# Antibody substitutions at the NlpC/P60 domain of Listeria grayi p60

The target was the NlpC/P60 domain of the probable endopeptidase p60 from Listeria grayi. The site consisted mostly of loops, with aromatic side chains set among glycines and polar residues.

Target sequence: SASFSALYAEAKKHLGKPYTWGARGPSTFDCSGFTSYVFNQVGLSLSGNSATQYANSTKISESQAQPGDLVFFNYGSGIAHVGIYIGGGQMIDAQDNGVSIDNIHGNGWGQYLVGFGRV

Starting antibody Fv: VH: EVQLVESGGGLVQPGGSLRLSCAASGFTFEKYRMNWVRQAPGKGLEWVGQIYSETALYTTHYAESVKGRFTISRDDSKNSLYLQMNSLKTEDTAVYYCARLGTPPHEGFYWGQGTTVTVSS VL: DIVMTQTPLSLSVTPGQPASISCKSSQSLDYDYGRGGLNWVLQKPGQSPQRLIYEVSKRASGVPDRFSGSGSGTDFTLKISRVEAEDVGVYYCMQLTLPRTFGQGTKLEIK

Folding the sequences together gives this model.
């Protein structure tokens, strides 16, 4: 949609920017800082860490997930990671390899996938 | 079996240049960020810099002590990591390690054997 | 840059006795739940570094259970419940943000 197009265009501006724990942009990001910054830049409200973003989102099944939904991961001690779903099993997210496009089911991510949230 | 093999070390004068190489095998090299870490004689470990994978546009980051003088690059088709060192100083004398310093979701902690750089008149 | 400060810088331990190494960071390493940004690394004499502990307290594969890590915020500890001869080397704490930084190292020797 037009809304996702603007969101994704904003997100892509930050590809390659470093991951810094606690960072909220625009120079560096943590996972929830990236999602918050990108949403806010396009006029959509999103705040809090990854666990808060999960708690405050409407839970969406994978079959109903749409580009622009959030996707969440749990490494064993609660929600630890969040990205912006871009469709096709992919997300754009700030992770230890910087702001990247990642396959949510492969490359080590799938075992930690919790689900999707709509804001 | 993951292997990282550094080469290109040697003796160089202050102000000189040197290029180190690291040959990687045993893993899908192009998917991982790669690091250089050095250890001066009798001293501790010092992170030199890193290069991200293609999915993060090969972006590089450096320790302040080497910024502007060192350049990290990679060639994914050759499974190779490089460190170009310019304007070398005596304090750059160290063993230089190529390293994969993984975190979730991709755990893995692998270092090469190191290559020695000596910057001396 | 996050400064990592280790104490002590040197330990001499009788075999079978415990050892404890402290690492303090200049900033909190507690970000987003389920992720701790601190590793413990051992460099044995003549060898490349190896990871002992990741995510503050999780032992790497093959690491004996006499090694344990703990801590949160800015204060972290590595404990060895009973030191053995093969434990000699230099122990580093390492934080995972950019730029990555190490503690000064703690040299462990056997009395």

Binder residues are marked HC (heavy chain) or LC (light chain) and numbered sequentially along each chain; unmarked residues belong to the target. All structures were computed, and every statement about binding is a prediction from a modelled interface, not a measurement. Each step began from the incumbent, the best design up to that point.

## Step 1: HC K31N and LC A60D

HC K31, in CDR-H1, grazed target N107, while LC A60, in CDR-L2, had no consistent contact. Predicted binding was weaker with the pair, and the starting design was retained. The variant could not be placed reliably, so its contacts offered no explanation.

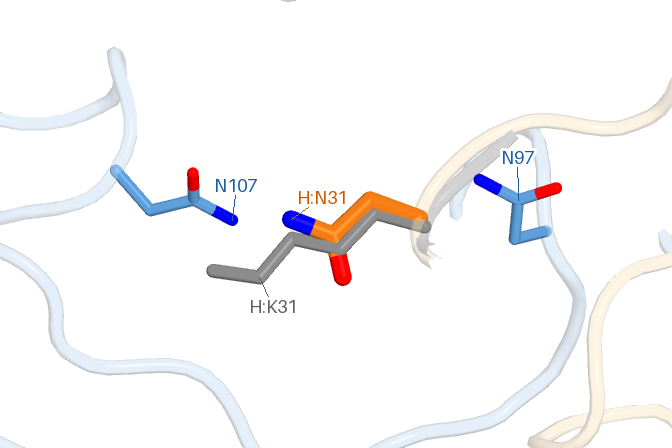
HC K31N near target N97 and N107, with the old binder overlaid on the new pose, the old side chain gray, the new one orange and target residues blue. Only one of the repeated predictions is pictured each time, with dashes for its possible hydrogen bonds; the text follows the consensus of the predictions, so the two can differ.

## Step 2: LC Y33G and LC T97Q

LC Y33, in CDR-L1, brushed target N49, A51 and A80; LC T97, in CDR-L3, rested against W21. The pair came out far ahead in the prediction and entered the incumbent. The glycine lightly touched target S77 and I79, the glutamine stayed against W21, and HC K31 settled onto N107. Removing a bulky, poorly engaged ring may have let the loops seat better, but this step did not separate the two substitutions.

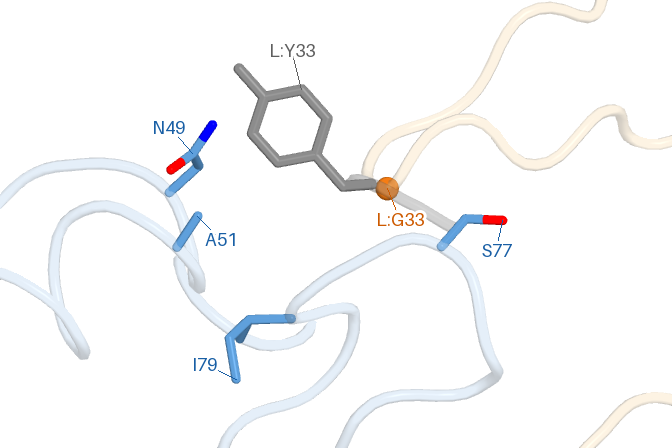
LC Y33G with target N49, A51, S77 and I79.

## Step 3: HC H106P

HC H106, in CDR-H3, lay against target N107 and W109 and hydrogen-bonded to both, including the N107 backbone. Proline was predicted to weaken binding greatly and was dropped. No dependable pose emerged. Proline cannot supply histidine's hydrogen bonds and restricts the backbone, either of which could have mattered.

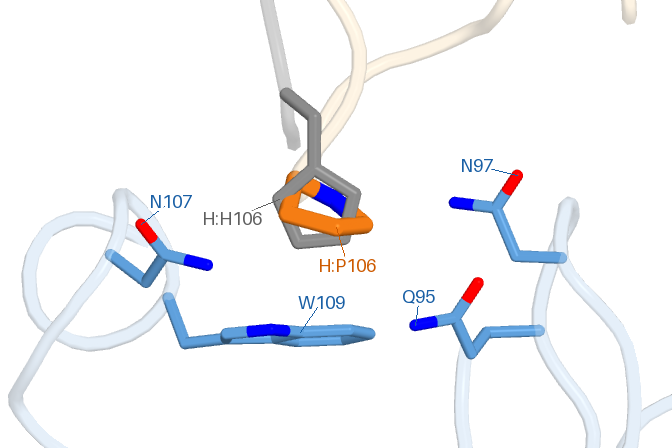
HC H106P with target Q95, N97, N107 and W109.

## Step 4: HC P105S

The neighbouring HC P105 nestled among target Y75, G108, W109 and Y112. With serine, predicted binding was much weaker, and the incumbent stood. The variant's placement was uncertain, but a small polar side chain would plausibly fit this aromatic patch less well than a rigid, nonpolar ring.

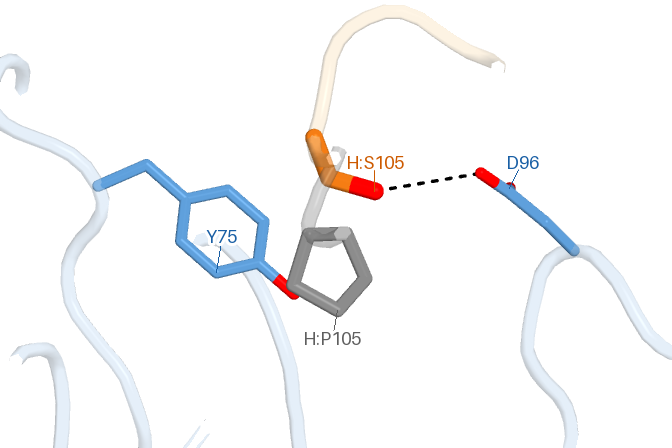
HC P105S near target Y75 and D96, with the old binder overlaid on the new pose.

## Step 5: HC R33L

HC R33, in CDR-H1, lay against target D96, forming a salt bridge and a hydrogen bond to its backbone. Leucine was predicted to strengthen binding and was carried forward. It contacted target D96 and N97, while HC Y32 gained packing with N107 and HC T55 bonded to S100. CDR-H3 lost some packing with Y75 and W109. The salt bridge may not have repaid the cost of desolvating and ordering a long arginine.

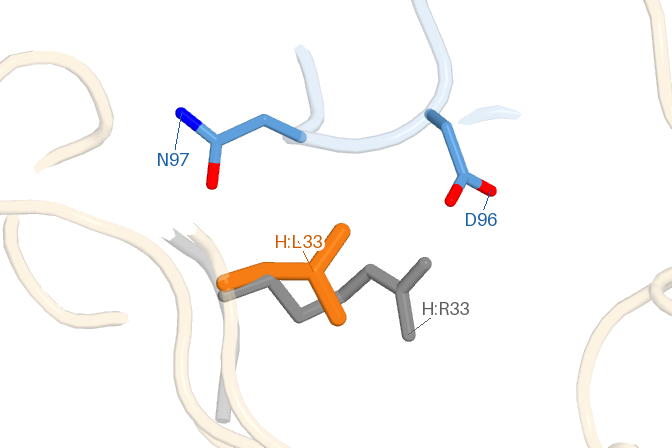
HC R33L with target D96 and N97.

## Step 6: HC H106P in the HC L33 background

In the new incumbent, HC H106 still touched target N107 and hydrogen-bonded to its side chain and backbone. Proline came out behind in the prediction and was discarded. It lay against target Y75 and Y112 instead, and HC K31 and HC Y32 also lost their hold on N107. A new bond from HC T28 to N107 apparently did not compensate.

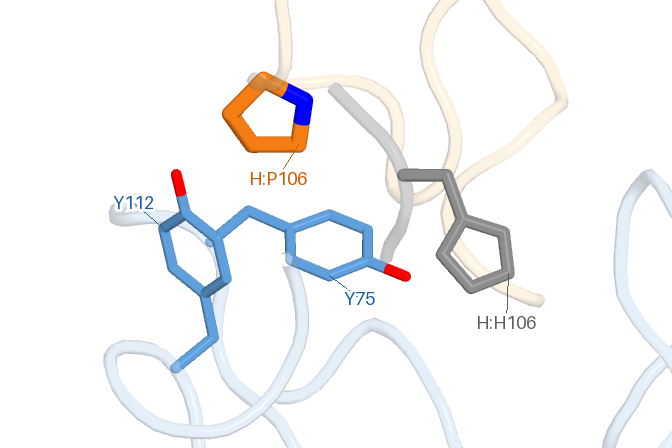
HC H106P near target Y75 and Y112, with the old binder overlaid on the new pose.

## Step 7: HC P104T

HC P104, in CDR-H3, leaned on target Y75. Predicted binding was essentially unchanged with threonine, so proline stayed. Threonine only skimmed target W21. Elsewhere, new CDR-H2 contacts with I101 and G16 may have offset losses at S100 and G108.

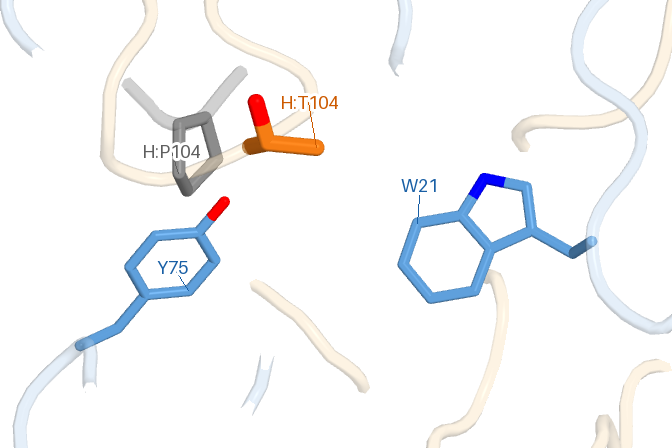
HC P104T with target W21 and Y75.

## Step 8: HC A56S

HC A56, in CDR-H2, sat against target N97 and S100. Serine was predicted to weaken binding and was not kept. It hydrogen-bonded to target N97 and to the backbones of N97 and V99, but HC T103 lost its contacts with D96 and HC Y32 its packing with N107. The added bonds perhaps failed to repay the hydroxyl's lost water and these shifts.

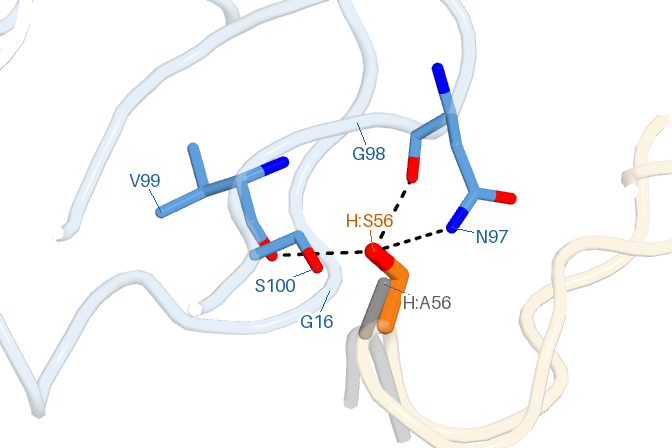
HC A56S with target N97, G98, V99 and S100.

## Step 9: LC Q97L

LC Q97 contacted target T20 and W21 and hydrogen-bonded to the W21 backbone. Leucine came out far behind in the prediction, leaving the incumbent in place. It preserved both packing contacts but lost the bond, and HC Y52 came away from target P18. A purely nonpolar side chain probably suited this spot beside the target backbone poorly.

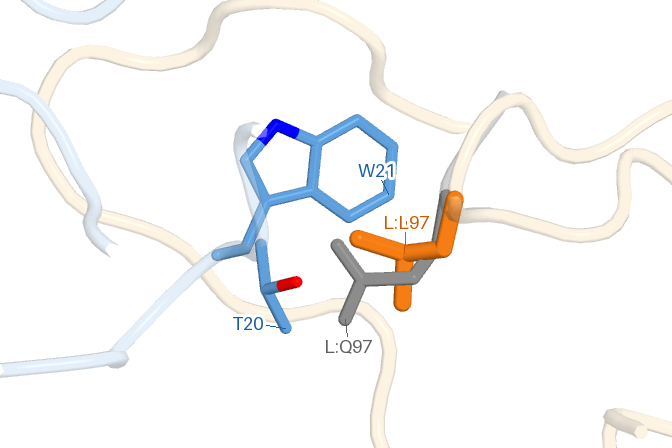
LC Q97L with target T20 and W21.

## Step 10: LC Q97T

The same glutamine, against target T20 and W21, was returned to the original threonine. Predicted binding was stronger, and this design became the incumbent. Threonine kept both the W21 packing and the backbone bond, possibly at less cost in flexibility. The result suggested that LC Y33G had driven the gain in step 2, although the background had since changed.

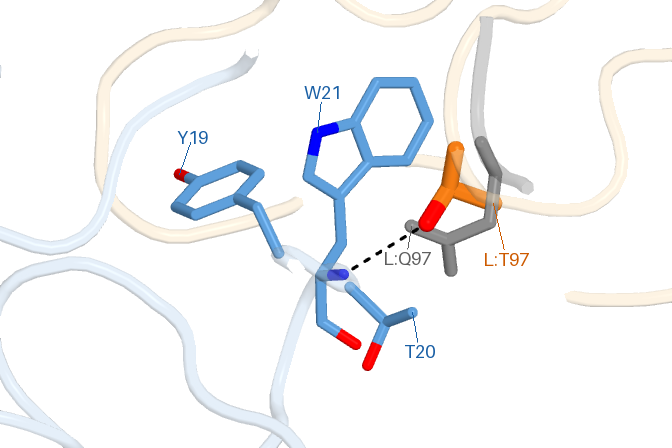
LC Q97T with target Y19, T20 and W21.

## Step 11: HC P104F

HC P104 still rested on target Y75. Phenylalanine was predicted to weaken binding sharply and was rejected. It reached target Y75 and Y112, and its backbone bonded to D96, but contacts were lost between HC Y32 and N107, HC L33 and D96, and HC Y52 and P18. Since threonine had been tolerated, added bulk seemed a likelier cause than the loss of proline.

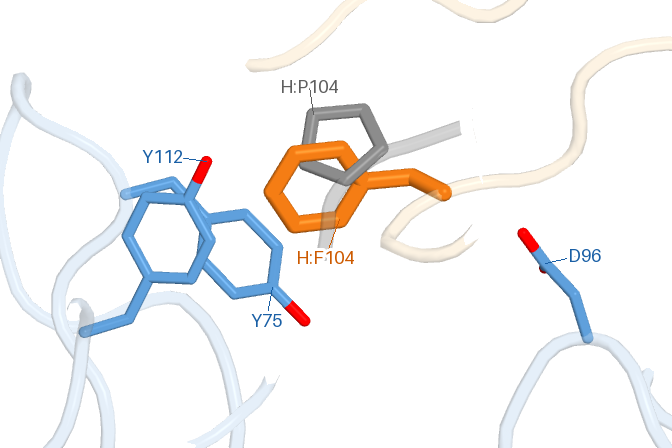
HC P104F with target Y75, D96 and Y112.

## Step 12: LC T97H and LC R100H

LC T97 touched target W21 and bonded to its backbone; LC R100, also in CDR-L3, formed a salt bridge with D96. The pair came out about level in the prediction and was not adopted. LC H97 kept the W21 packing without the bond, and LC H100 made no lasting contact. New heavy-chain bonds to target N107 and I101 may have balanced the losses, but neither substitution was tested alone.

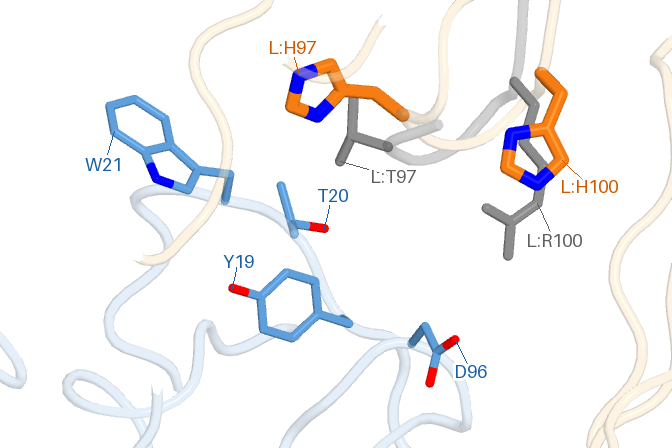
LC T97H and LC R100H with target Y19, T20, W21 and D96.

## Step 13: LC G37L

LC G37, in CDR-L1, made only glancing contact with target W21. Predicted binding was far weaker with leucine, so glycine remained. Leucine did pack against W21, but the heavy chain lost contacts with target P18, Y19 and Y75 while gaining bonds elsewhere. The extra volume may have pushed the Fv into a poorer fit.

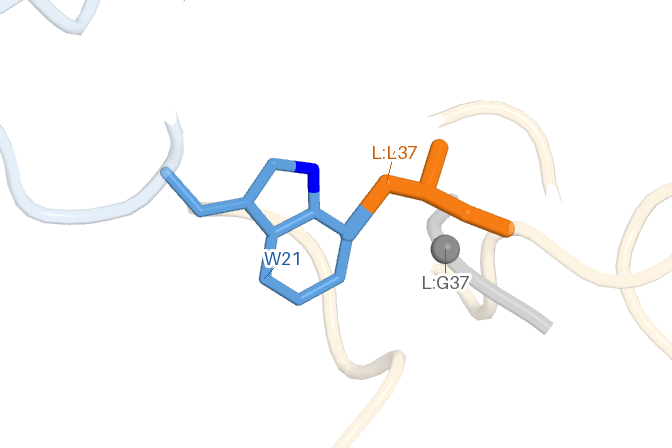
LC G37L with target W21.

## Step 14: LC E55Y

LC E55, in CDR-L2, lay just within reach of target Y75. The tyrosine variant fell far behind in the prediction and was set aside. Its ring met target Y75 and A80, while HC K31 lost packing with N107 and HC L57 with L15. Local packing may have come at the expense of the wider interface.

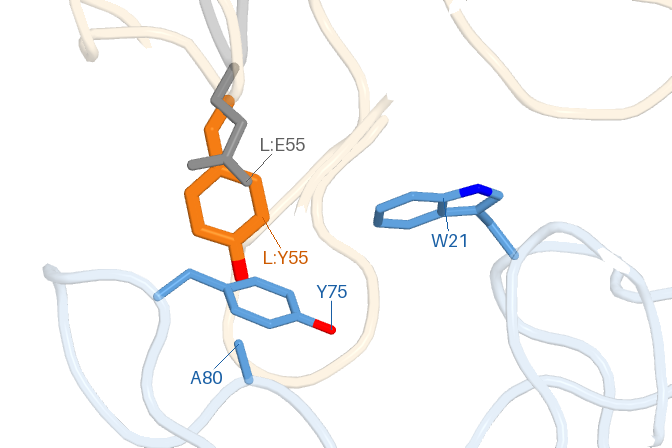
LC E55Y with target W21, Y75 and A80.

## Step 15: LC E55I

The same glutamate at the edge of target Y75 was changed to isoleucine. Predicted binding was weaker, and the incumbent held. Isoleucine found no steady partner, and CDR-H3 traded packing with target Y75 and W109 for D96 and G108. Both results here hinted that glutamate's charge or polarity helped indirectly, though its own contacts did not show how.

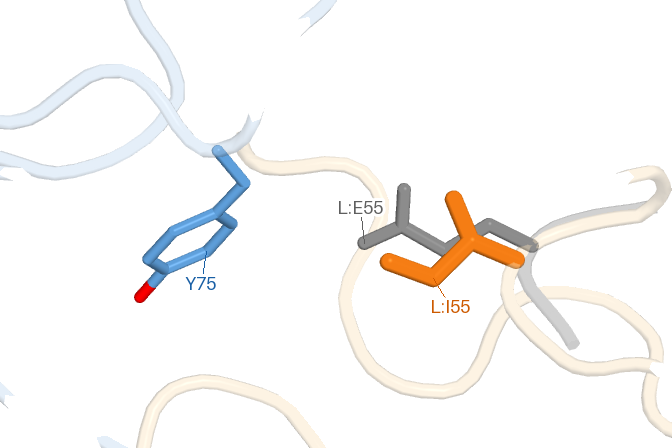
LC E55I with target Y75.

## The resulting design

The best design came from step 10 and differed from the start only by HC R33L and LC Y33G. Its predicted binding was far stronger than the starting design's, and its interface was modelled with confidence.

Final sequence: VH: EVQLVESGGGLVQPGGSLRLSCAASGFTFEKYLMNWVRQAPGKGLEWVGQIYSETALYTTHYAESVKGRFTISRDDSKNSLYLQMNSLKTEDTAVYYCARLGTPPHEGFYWGQGTTVTVSS VL: DIVMTQTPLSLSVTPGQPASISCKSSQSLDYDGGRGGLNWVLQKPGQSPQRLIYEVSKRASGVPDRFSGSGSGTDFTLKISRVEAEDVGVYYCMQLTLPRTFGQGTKLEIK

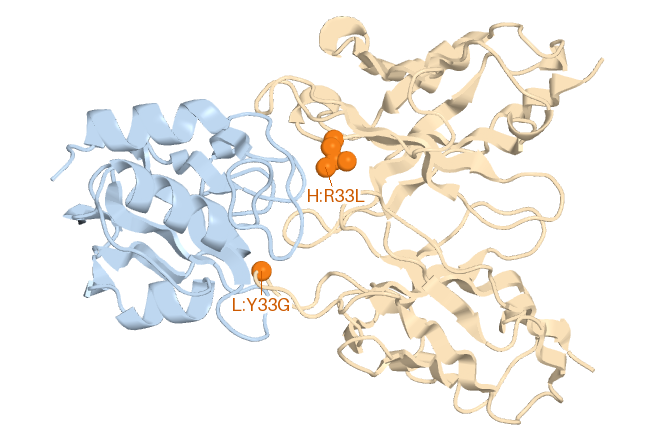
The final complex, with the target pale blue, the binder pale orange and side chains that differ from the start as orange spheres.

## What this target wants from a binder

The predictions favored a CDR-H3 with proline at HC 105, against target Y75, W109 and Y112, and hydrogen-bonding histidine at HC 106, against N107. Beside target D96 and N97, they preferred nonpolar leucine at HC 33 and alanine at HC 56. LC R100 supplied a salt bridge to D96, though it was not shown to be essential.

Around target W21, the predictions favored a compact polar residue at LC 97, with threonine ahead of glutamine and glutamine far ahead of leucine. They also supported glycine at LC 37, glutamate at LC 55 and, less directly, glycine at LC 33.

Besides replacing HC P105 or HC H106, the changes to avoid were large hydrophobic or aromatic side chains at HC 104, LC 37 and LC 55. These often added a local contact, yet other contacts were lost and predicted binding weakened.